Designing a minibinder against bacterial dihydrofolate reductase

The target is a bacterial dihydrofolate reductase: MAICMIAAVGKNLELGKGNDLIWHFKDDMAFFKETTMGSSVIMGRKTFESLPKALPRRKNIVITTRKDYEAEGATVVNSIENALKEVDSDNAFIIGGGDIYKQFLPMADKLYLTEIEADCDDAQVFFPAFNKDEYDKELLASYYDKGVHFSHICYTKNNN

The starting minibinder is: MDKKEFFSQFSAYGLFSLYDEWKRIGKLDDPKNREEFKRIFEKYKGYFENYPDFIEELERKLR

Computed backbone of the complex, before any changes:
């Protein structure tokens, strides 16, 4: 089982601006779907509540310490360890939010980042800083859309 | 309709994933289900105001 993290980030690792989305690109939405399809996805409560429904054809695993929390279409757990026990796929994808990314980063085998060449001055949520020397970087694709360059990058932990 | 309490980059991913799944299983062939999807979309629409192409594409798909 590989632990993978997936996120779209700005130049300074910006994830969001409060509850608002910063960037929306069709090719990035397709990438997210194609990359995670059929895999277990692990998220915090706030990320789950930001979805209109549980992500179809993926096992949704929600980490929360809220007692008696119910999530239609998802498996609810109270710890990272219990989340990993619920994974039913070769790859597990961590899809946020920022606190969940921070907790999983030390054990992540791969980081699938959409790196957007833009800034957000008012960003309040950030992807955790990581040492790129610890990873082998692979460029998967590059795009230009709405005046913005972005790339799909896979960082694979070297020294497994 | 009330706004979603929390929005994230995954709200858009979730909307498109839901649309694609309902299309794949034939659910959108029923007008009642199309209206339900429109109701779901309306909860999120205000968060995409700066992305009119995204709004227009989803509205076209829901015709």
């Amino acid at each position: 089982m590989a632990i993978c993290m997936i996120a779209a980030v700005g130049k300074n690792l910006e994830l969001g601006k409060g509850n608002d989305l910063i960037w929306h690109f069709k090719d990035d939405m397709a990438f997210f779907k194609e990359t995670t399809m059929g895999s277990s996805v692990i998220m915090g409560r706030k990320t789950f509540e930001s979805l209109p429904k549980a992500l179809p054809r993926r096992k949704n695993i929600v980490i929360t310490t809220r007692k008696d929390y119910e999530a239609e279409g998802a498996t609810v757990v109270n710890s990272i360890e219990n989340a990993l026990k619920e994974v039913d796929s070769d790859n597990a994808f961590i899809i946020g939010g920022g606190d969940i990314y921070k907790q999983f980063l030390p054990m992540a085998d791969k980081l699938y980042l959409t790196e957007i060449e833009a800034d957000c001055d008012d960003a309040q949520v950030f992807f955790p800083a990581f040492n790129k020397d610890e990873y082998d970087k692979e460029l998967l694709a590059s795009y230009y859309d709405k005046g913005v360059h972005f790339s799909h990058i896979c960082y694979t932990k070297n020294n497994n | 309709m009330d706004k979603k309490e929390f929005f994230s980059q995954f709200s858009a991913y979730g909307l498109f994933s839901l649309y694609d799944e309902w299309k794949r299983i034939g659910k959108l062939d029923d007008p009642k289900n199309r209206e339900e999807f429109k109701r779901i979309f309306e909860k999120y629409k205000g968060y995409f105001e700066n992305y009119p192409d995204f709004i227009e594409e989803l509205e076209r798909k829901l015709r």

All structures and binding effects described here are inferred by computation, not observed in experiments.

The starting sequence serves as the first working design. The predicted effect of F7R with R24W on binding is a large reduction. Originally, the binder's loop residue Phe7 rests against target Asn19, while Arg24, in helix 1, lies against target Arg57. Removing that clash of positive charges might seem helpful, but the mutant has no reliable docked position, so neither mutation can be singled out.

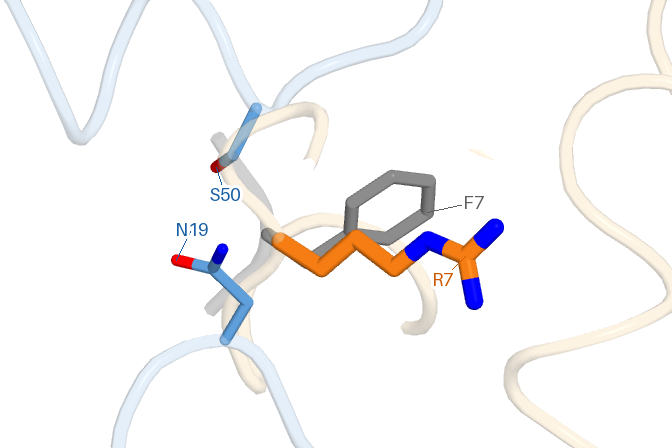
F7R near target Asn19 and Ser50, with the old side chain gray, the new one orange and target residues blue. In every panel, a dashed line is a polar contact in that particular model; the description keeps to bonds found in a majority of the models.

Checked in silico, F10W looks like a downgrade. Phe10, in the binder's helix 1, nestles among target Phe32, Thr47 and Ile95. Tryptophan keeps these partners and adds Leu51, but the binder shifts, breaking hydrogen bonds from its Ser8 and Gln9 to target Ser50 and Ala8. In this sequence, the larger ring seems to fit at the neighboring loop's expense.

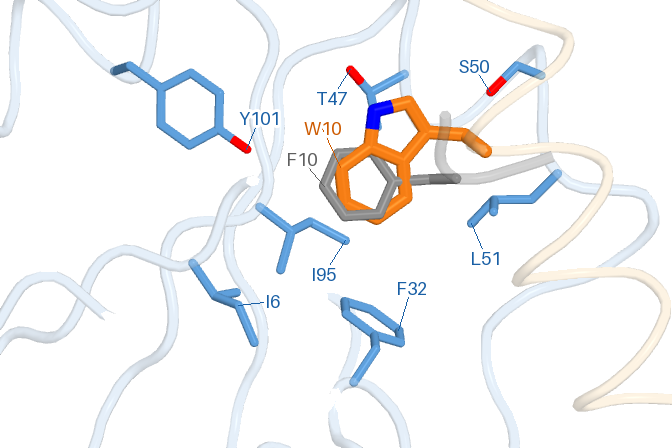
F10W among target Phe32, Thr47, Leu51 and Ile95.

In the mutant carrying Q9M and Y13D, predicted recognition of the target is much poorer. The binder's loop residue Gln9 normally hydrogen-bonds to the backbone of target Ala8, while Tyr13, in helix 1, bonds to target Asp28 and covers Met29 and Phe32. No convincing complex emerges. Methionine lacks glutamine's amide, and aspartate might be repelled by Asp28.

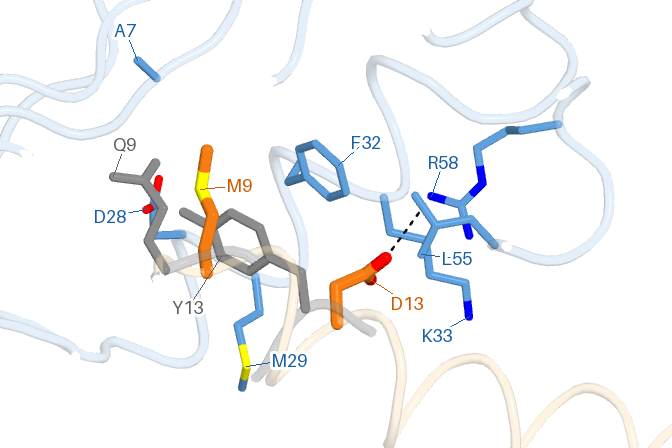
Q9M and Y13D with target Ala7, Asp28, Met29 and Phe32.

F10R, Y13R and S17D versus the working design: a large predicted advantage to the working design. Helix 1 gives up both rings that meet target Phe32, along with the serine bonded to target Arg58, and the binder cannot be placed with confidence. Burying charges on a largely hydrophobic surface is a likely obstacle.

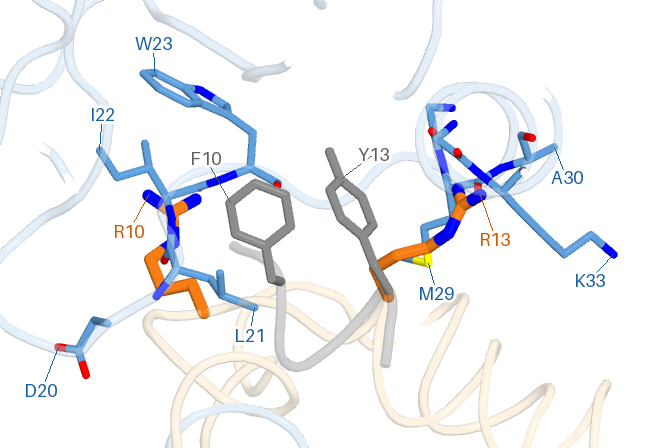
Y13R and F10R, overlaid on the earlier pose, near target Trp23, Asp28, Met29 and Phe32.

Taken together, F6I, F7D and L15K appear to strongly disfavor modelled binding. The binder's loop residue Phe6 ordinarily leans on target Lys46 and Glu49, Phe7 on Asn19, and helix 1's Leu15 on Pro52. Turning two of these nonpolar side chains into charged ones may undo the packing, though the mutant's placement is too uncertain to tell.

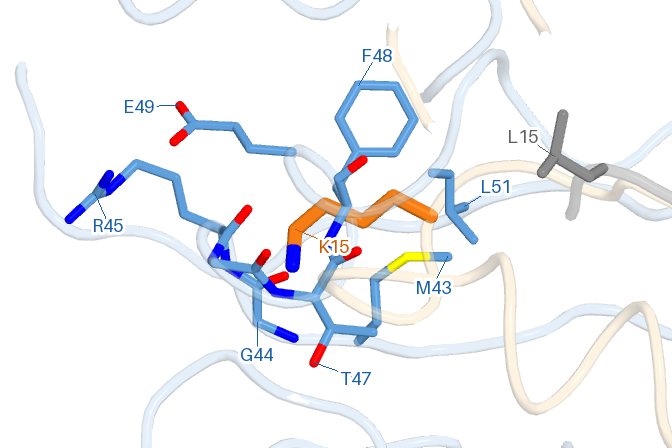
L15K, overlaid on the earlier pose, near target Lys46, Thr47, Glu49 and Leu51.

F16Y: no real change in predicted binding. Phe16, in helix 1, sits against target Met29. Tyrosine preserves that contact and also reaches target Ala30 and Lys33, but touching more surface brings no evident benefit. The starting sequence remains the working design.

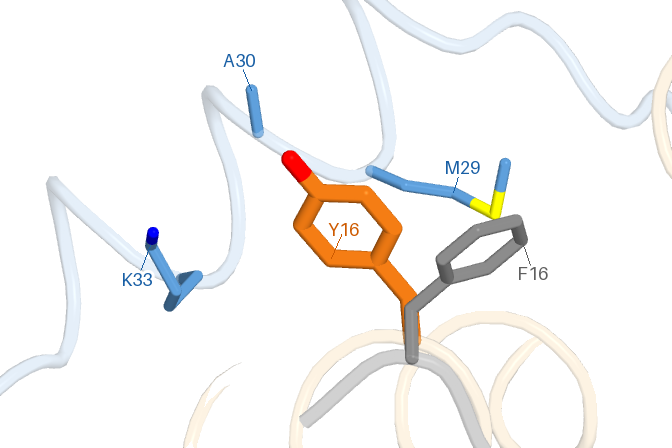
F16Y beside target Met29, Ala30 and Lys33.

The computed effect of F10W with G14L on binding is a steep reduction. Gly14, a helical turn beyond the binder's Phe10, just grazes target Leu51, Pro52 and Leu55. The mutant finds no dependable fit, perhaps because enlarging both residues crowds the face of helix 1 that must approach the target.

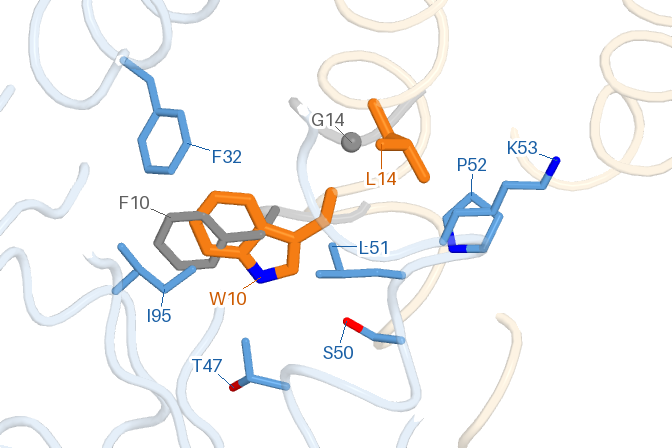
F10W and G14L with target Phe32, Leu51, Pro52 and Ile95.

Checked in silico, E5K with S17A looks like an upgrade. The binder's loop residue Glu5 hardly meets the target, whereas lysine hydrogen-bonds to the backbone of target Glu49 and may better suit its negative charge. In helix 1, alanine surrenders serine's bond to target Arg58. Elsewhere, binder Phe7 gains contact with target Leu21, and binder Phe54 with Phe25 and Lys26. The two mutations' contributions cannot be separated, and both enter the working design.

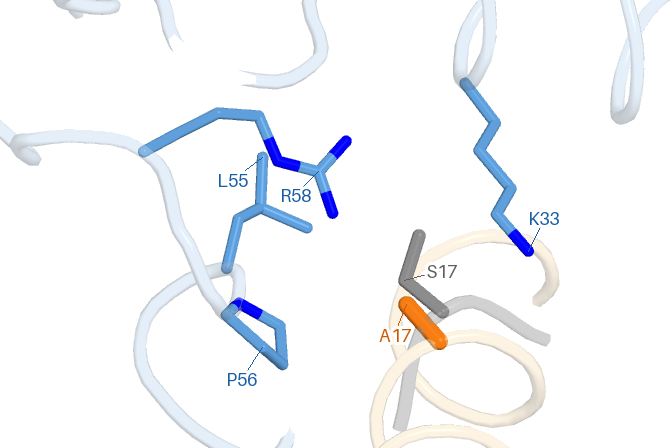
S17A near target Leu55, Pro56 and Arg58.

In the Y51E mutant, predicted recognition of the target is essentially unchanged. Tyr51, in the loop before the binder's helix 3, bonds to the backbone of target Ile22 and Trp23 and lies against Trp23 and His24. Glutamate instead bonds to both the backbone and side chain of His24. The trade seems even, and tyrosine stays.

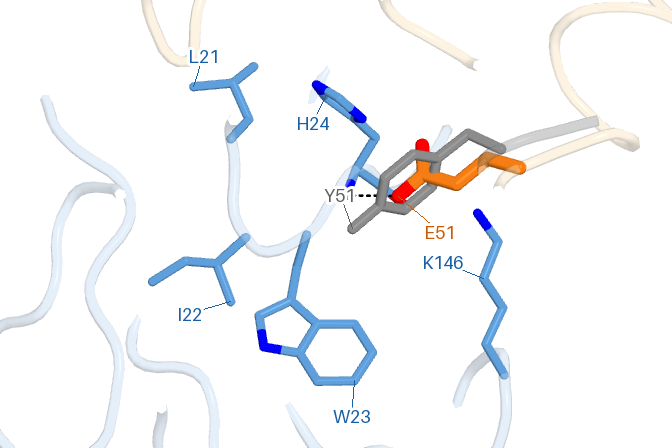
Y51E near target Ile22, Trp23 and His24.

F16L and F54T versus the working design: predicted binding heavily favors the working design. Leucine still meets target Met29. In helix 3, however, Phe54 spans target His24, Phe25, Lys26 and Met29, while threonine only brushes Met29. Losing that broad aromatic cover is the likelier cause, although the pairing leaves this unproven.

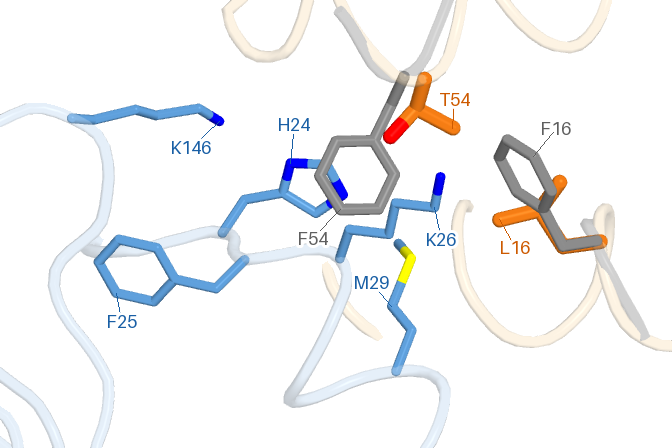
F54T and F16L with target His24, Phe25, Lys26 and Met29.

As a set, F6Q, Y13V and Y51H appear binding-neutral in the model and are not kept. Binder position 6 makes little contact before or after, and histidine loses Tyr51's backbone bonds to the target. Valine forfeits Tyr13's bonds to target Phe25 and Asp28 but still touches Met29 and Phe32. New packing, of binder Leu18 on target Pro52 and binder Tyr47 on target Leu21, may compensate.

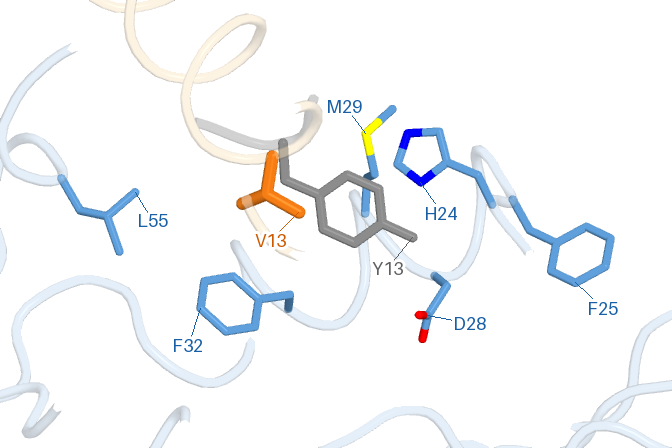
Y13V near target Phe25, Asp28, Met29 and Phe32.

F7R, A17T and D53P: a much worse predicted binder. Arginine gains a salt bridge to target Asp20, and threonine settles against target Pro56. Proline, however, removes the bridge from binder Asp53 to target Lys146 and could disturb helix 3, while binder Lys5 loses its bond to Glu49. Attractive new contacts do not guarantee a net gain.

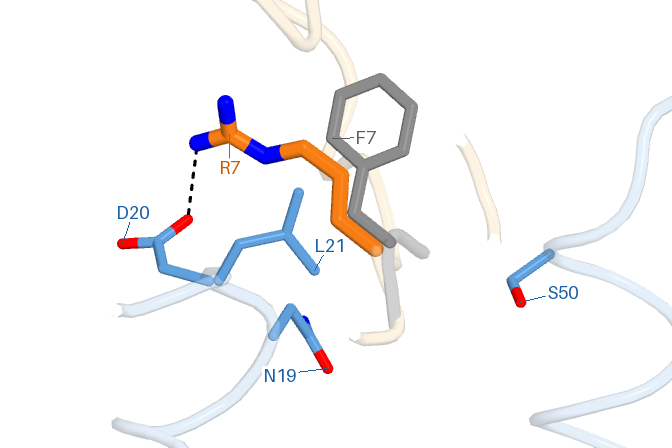
F7R beside target Asn19, Asp20 and Leu21.

The predicted effect of F10W on binding, judged against the current working design, is an improvement, and it is carried forward. Tryptophan retains target Phe32 and Ile95, reaches Ile6 and Ala7, and hydrogen-bonds to the Ile95 backbone, which phenylalanine's ring cannot do. The same mutation was unfavorable before E5K and S17A, suggesting that they let the larger ring seat differently. A mutation's value depends on the surrounding sequence.

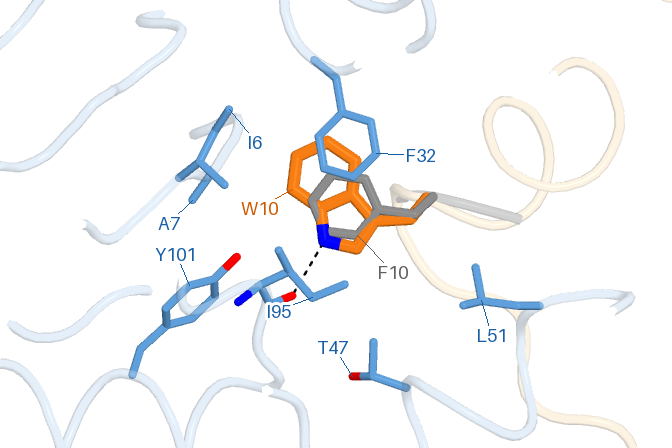
F10W among target Ile6, Ala7, Phe32 and Ile95.

Checked in silico, the combination of W10F, F16Q and Y44K looks like a severe downgrade. Of tryptophan's target partners, phenylalanine keeps only Ile95, without the hydrogen bond. Glutamine still meets target Met29. In helix 2, lysine loses Tyr44's packing against target Leu51 and bonds to the backbone of Glu49 in place of Ser50. Thinner hydrophobic contact at two sites plausibly contributes.

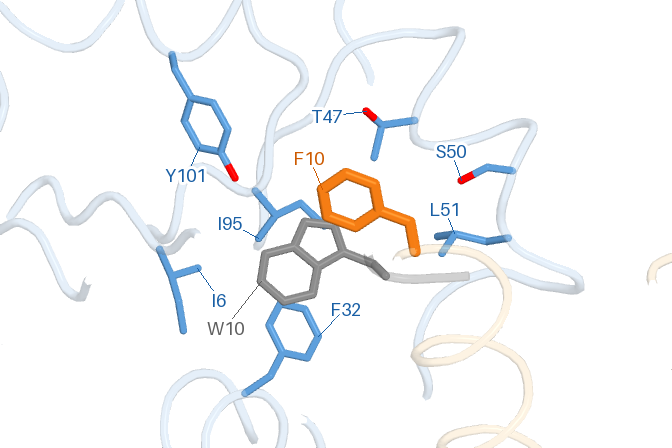
W10F among target Ile6, Phe32, Thr47 and Ile95.

With W10R, Y13K and F54D, recognition of the target is expected to be far poorer. Three binder rings that cover target residues including Ile95, Phe32 and Met29 all become charged, and no trustworthy docking remains. These nonpolar surfaces probably offer too little in return for stripping water from a charge.

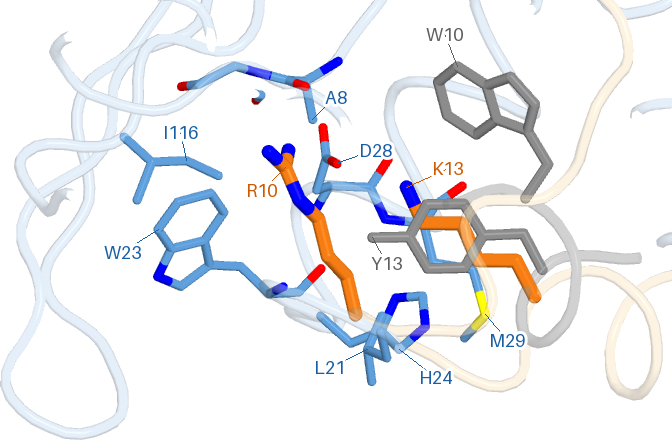
W10R and Y13K, overlaid on the earlier pose, near target Ala8, Trp23, Asp28 and Met29.

Y13T and F16Y versus the working design: the predicted advantage goes to the working design. Threonine touches only target Phe32, giving up Tyr13's bonds to Phe25 and Asp28 and its contact with His24 and Met29. Binder position 16 still meets Met29. Since F16Y was neutral earlier, suspicion falls on threonine, which is more polar than the valine tolerated in a different sequence.

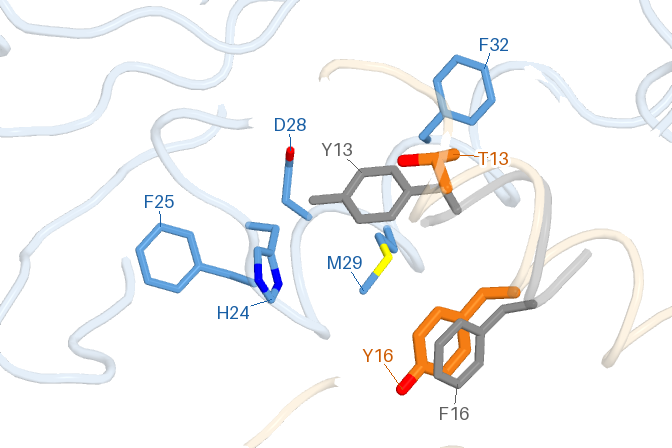
Y13T and F16Y with target Phe25, Asp28, Met29 and Phe32.

Taken on its own, S11F appears to strongly disfavor computed binding. Ser11, in helix 1, hydrogen-bonds to both the backbone and side chain of target Ser50. Phenylalanine merely rests there, and binder Lys5, Ser8 and Gln9 also lose hydrogen bonds. A bulky ring at this close approach seems to unseat the adjacent loop.

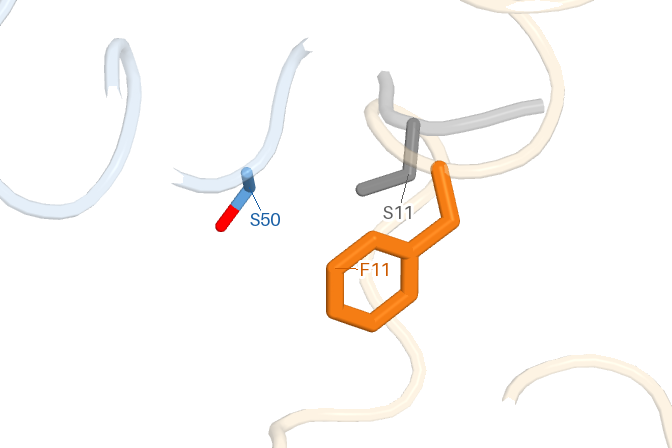
S11F beside target Ser50.

K5N with E21N: about the same predicted binding, so neither is adopted. The binder's loop loses its bond to target Glu49, and position 21, in helix 1, loses its salt bridge to target Arg57 while staying against Pro56. These polar links may be worth little, or new packing between binder Ala17 and Pro56 may offset them.

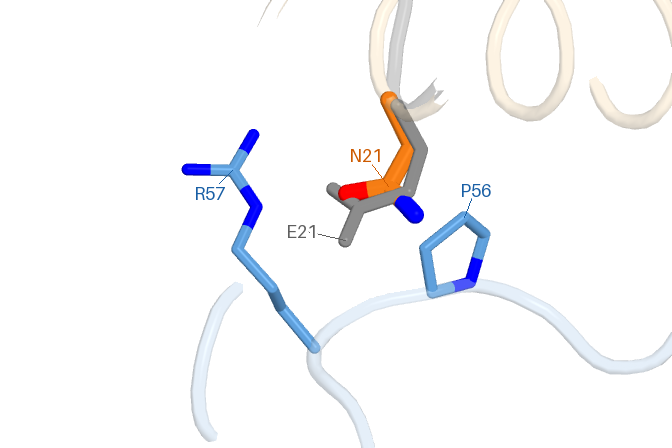
E21N near target Pro56 and Arg57.

The joint effect of A12V, F16H and Y51E on predicted binding is an improvement, and all three are kept. In helix 1, valine offers a larger nonpolar surface to the same partner, target His24, and histidine maintains contact with target Met29. Glutamate exchanges Tyr51's bond to target Ile22 for one to His24 and a salt bridge with Lys146. The backbone of binder Gln9 also gains a bond to His24. Y51E alone was neutral in an earlier sequence, so the bridge cannot simply take the credit.

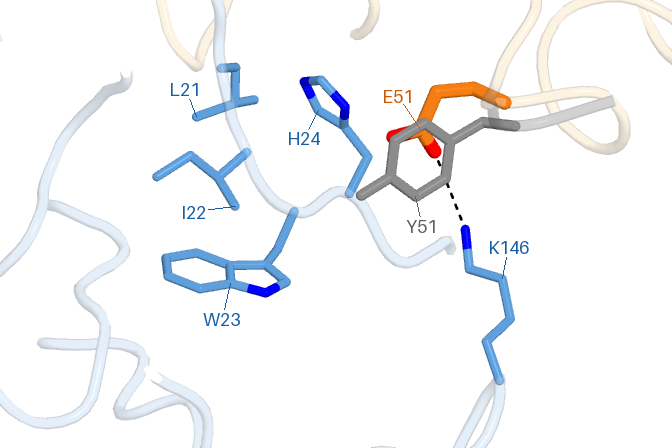
Y51E near target Ile22, His24 and Lys146.

The best design overall carries E5K, F10W, A12V, F16H, S17A and Y51E, and is predicted to bind far better than the start: MDKKKFFSQWSVYGLHALYDEWKRIGKLDDPKNREEFKRIFEKYKGYFENEPDFIEELERKLR

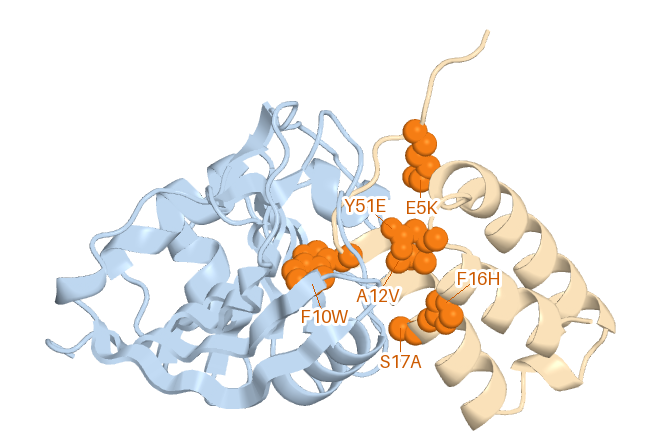
The whole final complex, with the target pale blue, the binder pale orange and side chains that differ from the start as orange spheres.

For this target, the predictions favor a binder built around aromatic anchors. Trp10, in a sequence that also carries Lys5 and Ala17, fills the site lined by target Ile6, Ala7, Phe32 and Ile95. Tyr13 covers target Met29 and Phe32 while bonding to Asp28, although valine passes in one combination. Phe54 spreads across target His24 to Lys26 and Met29, and Tyr44 lies against target Leu51 and Pro52.

Around these anchors, they favor a small hydrogen-bonding serine at binder position 11, facing target Ser50. Position 16 accepts phenylalanine, tyrosine or histidine, and Glu51, accompanied by Val12 and His16, suits target His24 and Lys146. The binder's salt bridge to target Arg57 appears dispensable. The predictions disfavor bulk at position 11, along with combinations that put charges on the aromatic anchors or Phe7, shrink Phe54, enlarge Gly14 or replace Asp53 with proline.